A nanobody against the helices of a coiled-coil protein

A glutamate stood out on the helical face of our target, a coiled coil domain-containing protein from Alteromonadaceae. Its carboxylate offered a place for hydrogen-bond donors to gather, and the nanobody we started with had a loop wrapped around it. All the structures and binding outcomes here were estimated by computation, and none was measured.

The target sequence was: MNFETQQLHETIEDLKRHRDEINVQMHLARAEMRDEWDGLEKKWDSLQSKFSAFKKDASQSSKEVRAALSLLAGELGQAYKRFKTRLKS

The starting nanobody was: QVQLQESGGGLVQPGGSLRLSCAASGFTISSVGMGWFRQAPGKEREFVAASSSTGRYTNYADSVKGRFTISTDNAKNTVYLQMNSLNSGDTAVYYCAARLLYAYKYKDPSEYAYWGQGTQVTVSS

Folding the sequences together gives this model.
Amino acid sequence: MNFETQQLHETIEDLKRHRDEINVQMHLARAEMRDEWDGLEKKWDSLQSKFSAFKKDASQSSKEVRAALSLLAGELGQAYKRFKTRLKS
Amino acid sequence: QVQLQESGGGLVQPGGSLRLSCAASGFTISSVGMGWFRQAPGKEREFVAASSSTGRYTNYADSVKGRFTISTDNAKNTVYLQMNSLNSGDTAVYYCAARLLYAYKYKDPSEYAYWGQGTQVTVSS
Repeated sequence: MNFETQQLHETIEDLKRHRDEINVQMHLARAEMRDEWDGLEKKWDSLQSKFSAFKKDASQSSKEVRAALSLLAGELGQAYKRFKTRLKS
Repeated sequence: QVQLQESGGGLVQPGGSLRLSCAASGFTISSVGMGWFRQAPGKEREFVAASSSTGRYTNYADSVKGRFTISTDNAKNTVYLQMNSLNSGDTAVYYCAARLLYAYKYKDPSEYAYWGQGTQVTVSS
């Protein structure tokens, strides 16, 4: 496993931890935040599905797929950070 | 308070070795990606080495591969750079830095949220 692939694995595990933390605190969310969270959960589900397929086919065209997954994970990470901040307000 | 503090720089002869240390406080190095960068006079800060958050995987700039080794000690919350077979092209201020894992462009200095103040390494006869 090369460095970039290991970093993707670690990033997705880190995102899962952030997602789990948010879920524990969702009882604090206002109604408008729940629709936003549903959207983020769809993005999480898409990321997980794509990551599962990537793990099965890592030997084929994996650099392009890895780059796309890294971008999606980055966007979701930023969204989780903003969502956590709003839950505290 | 987040802080990165480098040490171990100095003057060394060509072919010599140095080991840089970077002690972290205010966060756990196992929760981030750690990297080393360097900046020579008149040049831009350049990527040297990166470690995965577990410390098990590493990546290096081509100019240092086989000569430099990044490593981590989670118990001491410290990252190291072992530099061997030094030459004059290695003269620079060396910085350790930390990035959030989702900031995935590990060679890009702008992706790193926390920086040390740097330690001077000078290679001369």

Numbering runs sequentially along each chain, without an antibody scheme. That glutamate was the target's E10, and it accepted hydrogen bonds from the binder's S52, S53 and T54 in CDR2. Nearby, binder residues A50, Y57 and N59 rested against the target's F3. From CDR3, L101, Y102, Y104 and Y106 spread across the target's helices.

A script chose the mutations, which were always in the binder. Each variant was built on, and compared with, the best design so far, which I will call the reference.

We first modeled T58P+Y102T, and it appeared to impair binding severely. The nanobody could no longer be placed with confidence. In CDR3, Y102 had lain against the target's G77 and Q78, while T58 in CDR2 only grazed F3. Threonine may have been too short to cover that patch, or proline may have distorted CDR2.

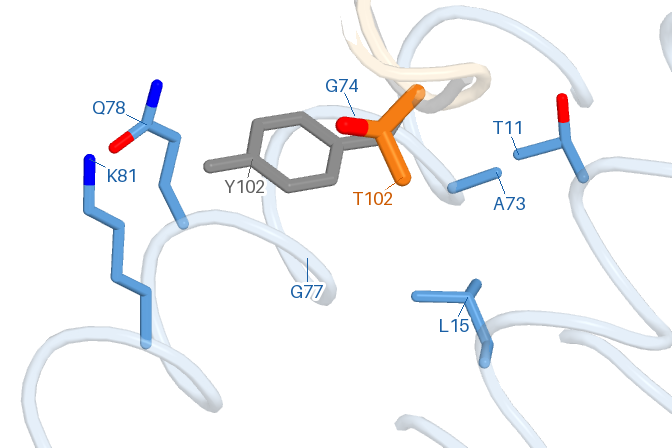
Y102T near target G77, Q78 and K81, with the old side chain gray, the new one orange and target residues blue. Dashes in these pictures mark polar contacts in a single prediction; the discussion ignores those that don't recur across predictions.

The interaction between the target and the S53Y+Y102V variant was predicted to suffer badly, again with no reliable pose. Both the backbone and the hydroxyl of S53 had bonded to the target's E10, an arrangement a bulky tyrosine might disrupt. Position 102 also lost its ring, so either mutation could have been responsible.

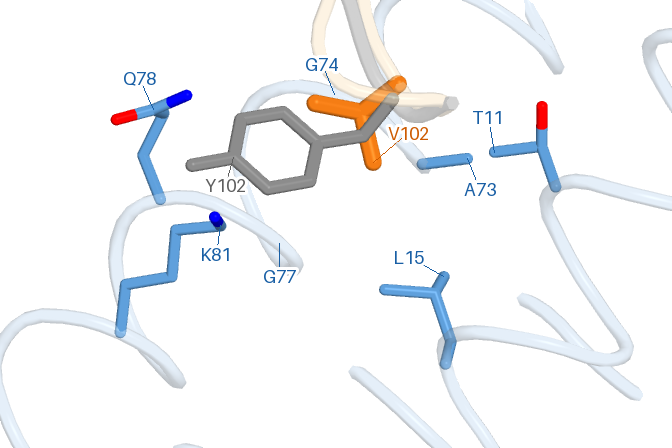
Y102V beside target G77, Q78 and K81.

Once T54S+L100F was introduced, the nanobody became a tighter binder in the model. T54 had hydrogen-bonded to the target's E10, and serine kept that bond while adding one through its backbone. In CDR3, L100 had made no lasting contact, whereas phenylalanine brushed the target's K81, and neighboring L101 now packed against T11. I cannot divide the credit, but both mutations entered the reference.

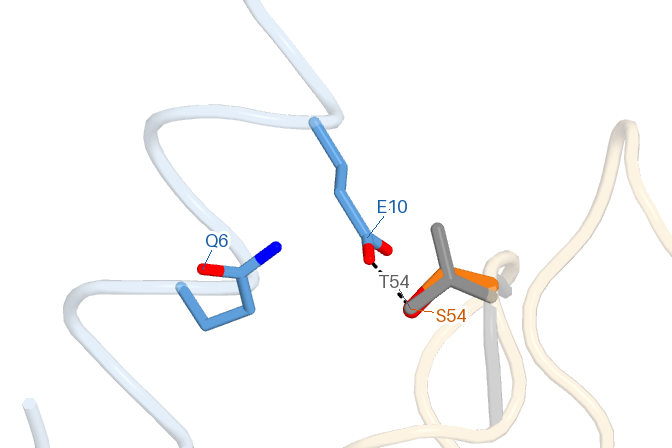
T54S with target Q6 and E10.

We then modeled S51D+Y57K, which appeared to weaken binding drastically and left the pose uncertain. In CDR2, S51 had just skimmed the target's F3, and Y57 had covered M1, F3 and Q6. Placing charges beside an exposed phenyl ring may have been costly.

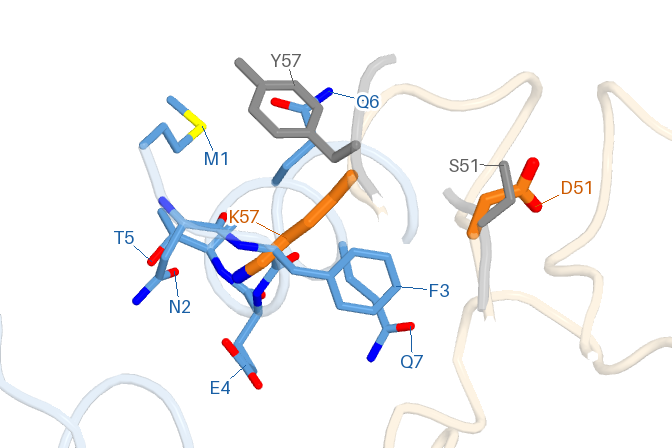
Y57K and S51D near target M1, F3 and Q6.

The interaction of the Y57W variant with the target was computed to suffer. Tryptophan still lay against the target's F3 and Q6 but lost tyrosine's contact with M1. The larger ring bought no new partners.

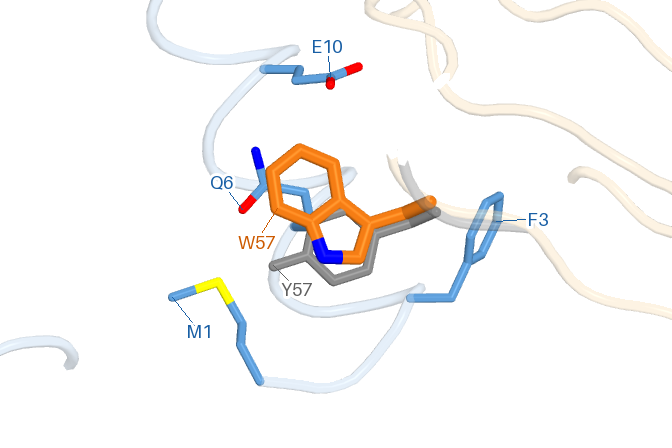
Y57W with target M1, F3, Q6 and E10.

With Y57H in place, predicted binding was neither appreciably tighter nor weaker. Histidine also gave up the target's M1 and retained F3 and Q6, adding a hydrogen bond to Q6. Tyrosine therefore seemed dispensable here, though the reference stayed as it was.

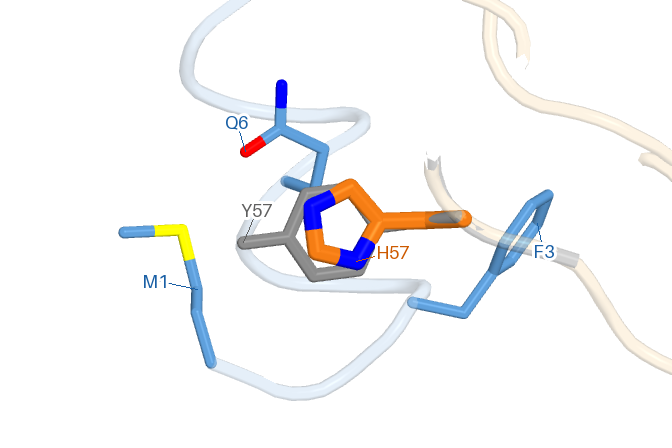
Y57H with target M1, F3 and Q6.

Next we modeled S51A+Y104F, and it appeared to impair binding. Alanine grazed the target's F3 just as serine had. In CDR3, Y104 had packed against the target's S70 and L71, with its backbone bonded to Q7. Phenylalanine kept that bond and S70, but exchanged L71 for Q7, L8, T11 and A73, while binder L101 lost its packing on E10. Touching more residues did not ensure a better predicted fit.

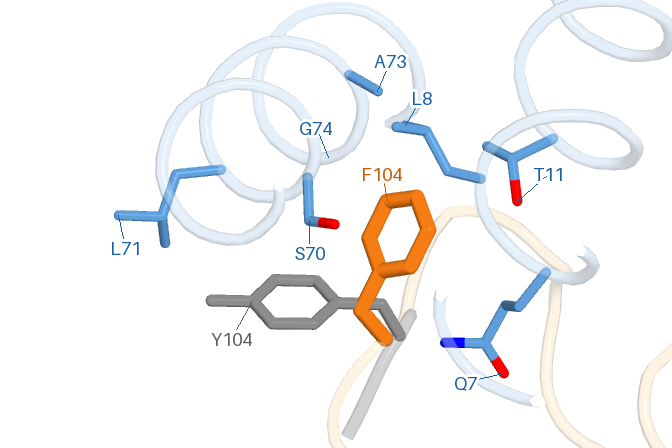
Y104F among target Q7, L8, T11, S70, L71 and A73.

For the S51N+Y106H variant, the predicted interaction suffered heavily. Position 51 remained at the fringe of the target's F3. Y106 in CDR3 had packed against F3 and E4 and hydrogen-bonded to E4, and histidine preserved only the packing. Binder L101 again slipped off E10. The missing bond to E4 is a plausible cause, although asparagine may have contributed.

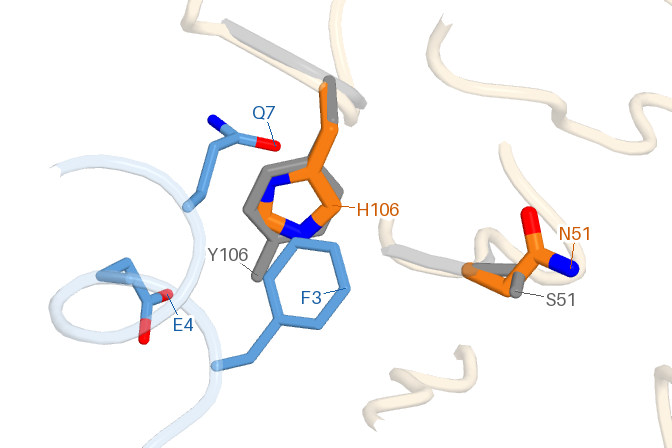
Y106H and S51N near target F3, E4 and Q7.

Once S53K+S54N was introduced, the nanobody was expected to bind far more weakly, and no trustworthy pose emerged. Both serines had held the target's E10 through backbone and side chain. Lysine might sound attractive beside a glutamate, but these longer residues probably could not reproduce that compact cradle.

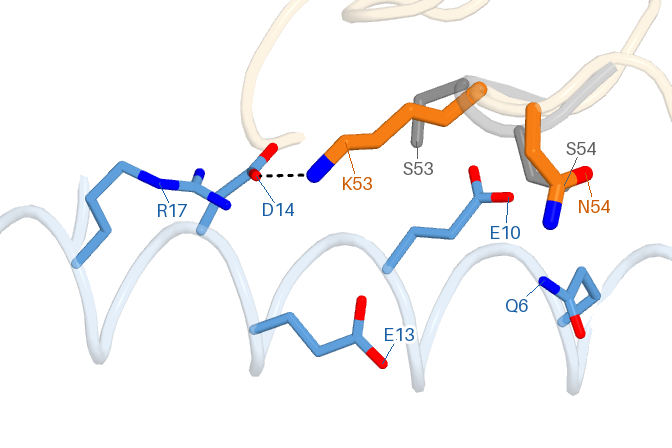
S53K and S54N near target E10, E13 and D14.

Modeling Y106S on its own, we saw binding appear to collapse, with no dependable placement on the target. Serine offered a hydroxyl, but presumably lacked both the reach to bond with the target's E4 and the surface to cover F3.

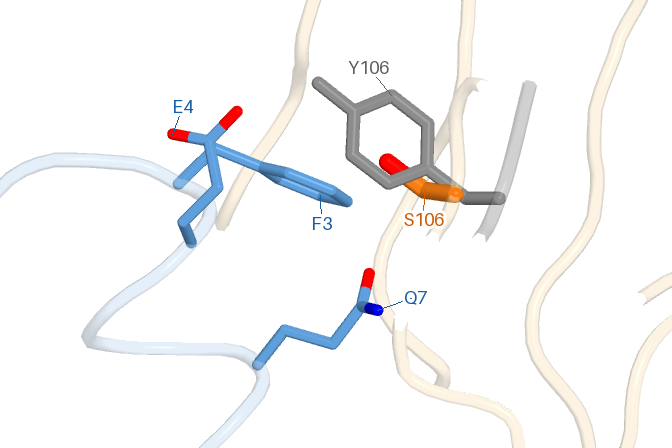
Y106S with target F3, E4 and Q7.

The interaction with the R99H+L101I variant was predicted to deteriorate sharply, leaving its pose unresolved. In CDR3, R99 had hydrogen-bonded to the target's Q7, and L101 had lain along E10, T11 and D14 with its backbone bonded to T11. Histidine's shorter reach or isoleucine's branching near the backbone could have unsettled the loop.

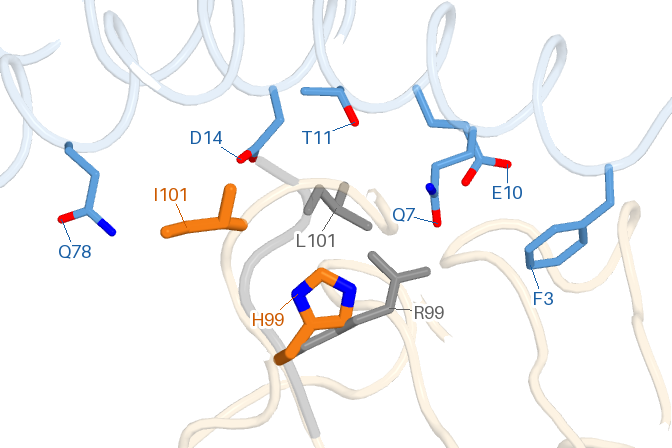
L101I and R99H near target Q7, E10, T11 and D14.

With S51D+Y57R, the nanobody became a much weaker binder by prediction and could not be positioned reliably. Arginine replaced the ring that had covered the target's M1, F3 and Q6. Because this variant shared S51D with the lysine version, neither tells us what a positive charge at 57 would do alone.

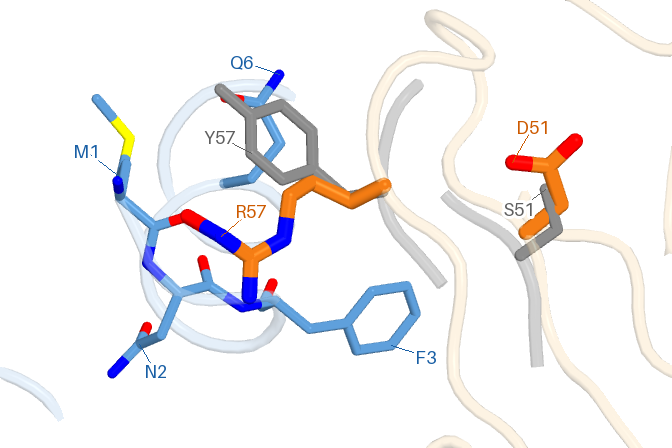
Y57R and S51D beside target M1, F3 and Q6.

When we modeled S31Q+Y106N, binding appeared severely impaired, and the docking was uncertain. S31 in CDR1 had no persistent contact with the target. My suspicion therefore falls on the loss of Y106 from the target's F3 and E4, in line with the serine result.

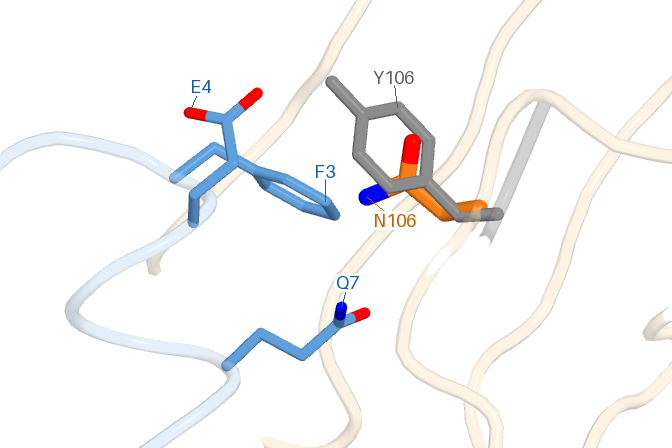
Y106N near target F3, E4 and Q7.

The Y57D variant's interaction with the target was computed to suffer greatly. Aspartate still touched the target's F3 and Q6, though not M1, and it brought a negative charge close to E10. Binder Y104 also lost its backbone bond to Q7. Repulsion from the glutamate is the natural reading.

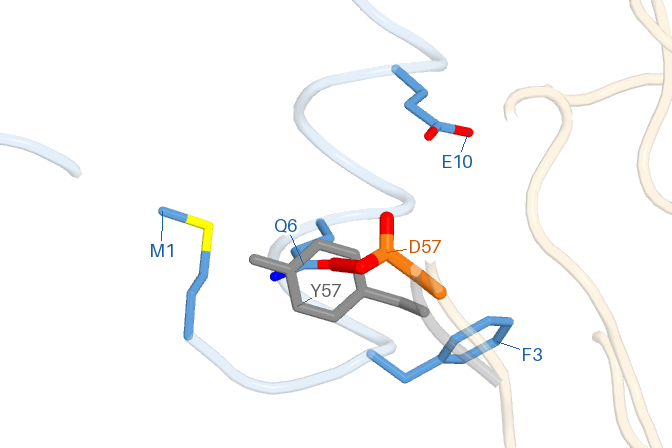
Y57D with target F3, Q6 and E10.

Once L101V was introduced, the nanobody was predicted to be a weaker binder. Valine retained leucine's packing on the target's E10, T11 and D14 and its backbone bond to T11, and binder F100 even settled against K81. The contacts do not explain the loss, though a shorter, branched side chain may have fitted less snugly.

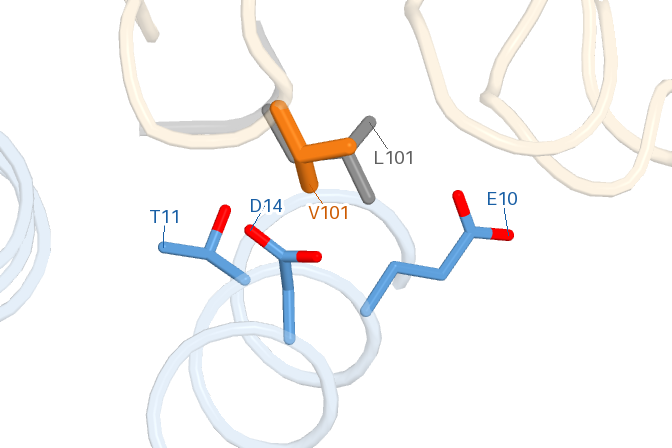
L101V against target E10, T11 and D14.

We modeled Y57S, and it appeared to enhance binding. Serine stayed against the target's F3 and Q6 and let go of M1, with no new bond to account for the gain. Given the tryptophan, histidine and aspartate results, I infer that this position suited something small and uncharged. Y57S joined the reference.

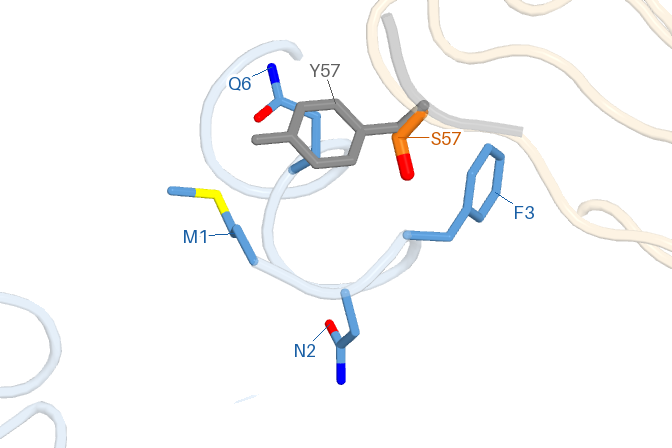
Y57S with target M1, F3 and Q6.

The interaction between the target and the S52T+L101Y variant was predicted to benefit. Threonine kept serine's hydrogen bond to the target's E10 and added packing against F3, Q7 and E10. At 101, leucine had been resting on T11 and D14. Tyrosine kept the backbone bond to T11 and extended along the helix over D14, L15 and H18. Binder R56 also formed a salt bridge with E10. Either mutation could have driven the gain, and both were carried forward.

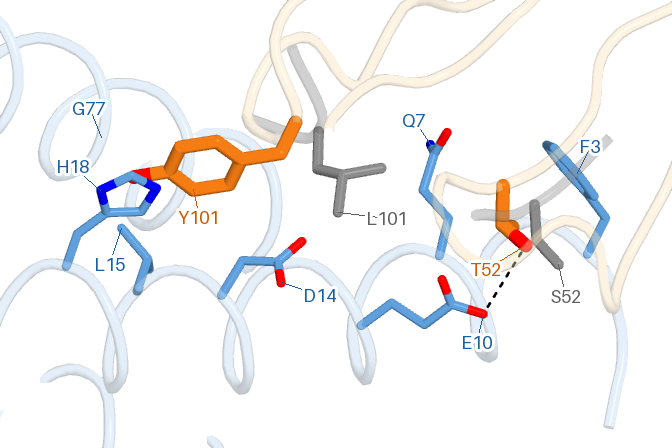
L101Y and S52T with target F3, Q7, E10, D14, L15 and H18.

With N59Y introduced, expected binding became far weaker, and no convincing pose remained. N59 in CDR2 had packed against the target's F3. Pairing aromatic rings can be favorable, but there may have been no room for another beside F3.

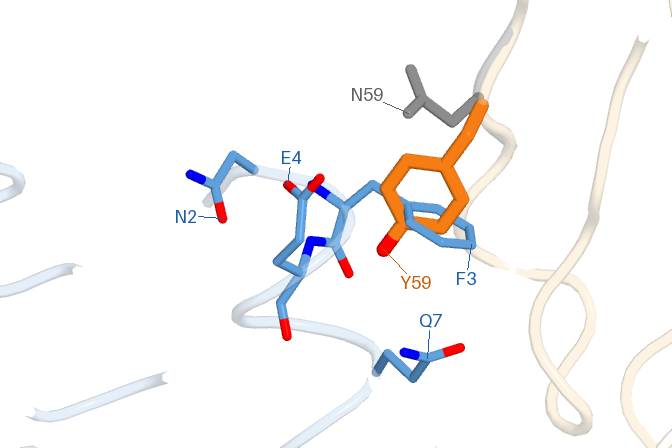
N59Y near target F3, E4 and Q7.

We also modeled Y106M, which appeared to impair binding profoundly and left the complex poorly defined. Methionine could offer hydrophobic bulk to the target's F3, but it had neither a flat ring nor a hydroxyl for E4. Taken with the other substitutions here, this suggested that tyrosine's combination mattered.

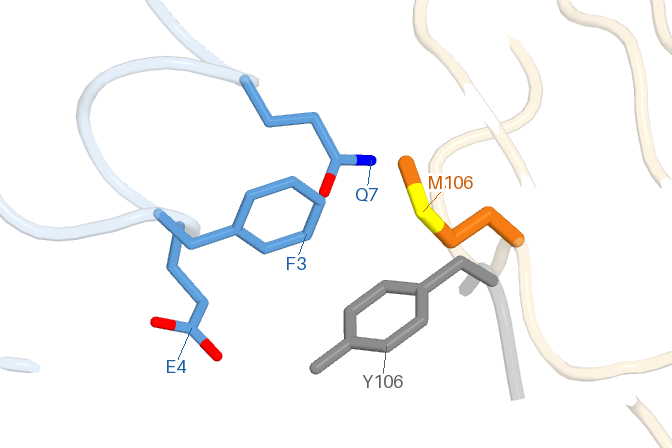
Y106M with target F3, E4 and Q7.

The best design overall thus carried S52T+T54S+Y57S+L100F+L101Y. It had a confidently modeled interface and was predicted to bind far better than the starting nanobody.

Its sequence was: QVQLQESGGGLVQPGGSLRLSCAASGFTISSVGMGWFRQAPGKEREFVAASTSSGRSTNYADSVKGRFTISTDNAKNTVYLQMNSLNSGDTAVYYCAARFYYAYKYKDPSEYAYWGQGTQVTVSS

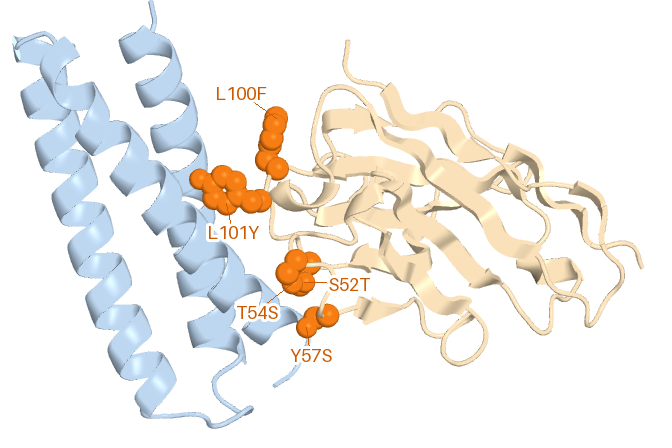
The whole final complex, with the target pale blue, the binder pale orange and side chains that differ from the start as orange spheres.

So what did this target want from a binder? Around its E10, the predictions favored small hydroxyl residues at binder positions 52 to 54, supported by a salt bridge from R56, with S53 also bonding to D14. Beside the target's F3, they favored a small neutral serine at 57, asparagine over tyrosine at 59 and, most clearly, tyrosine at 106, which could cover F3 while bonding to E4.

Along the helices, the favored design laid down aromatic CDR3 side chains: F100 on the target's K81, Y101 over D14, L15 and H18, Y102 across G77, Q78 and K81, and Y104 against S70 and L71. Binder R99 and the backbones of 101 and 104 anchored this loop to the target's Q7 and T11. Support for these individual choices is less direct, since most were tested in pairs.

The predictions argued against a negative charge near the target's E10, extra bulk at binder positions 57 and 59, shortening 101 and replacing Y106. More tentatively, they also disfavored enlarging the serines at 53 and 54 or giving up the ring at 102.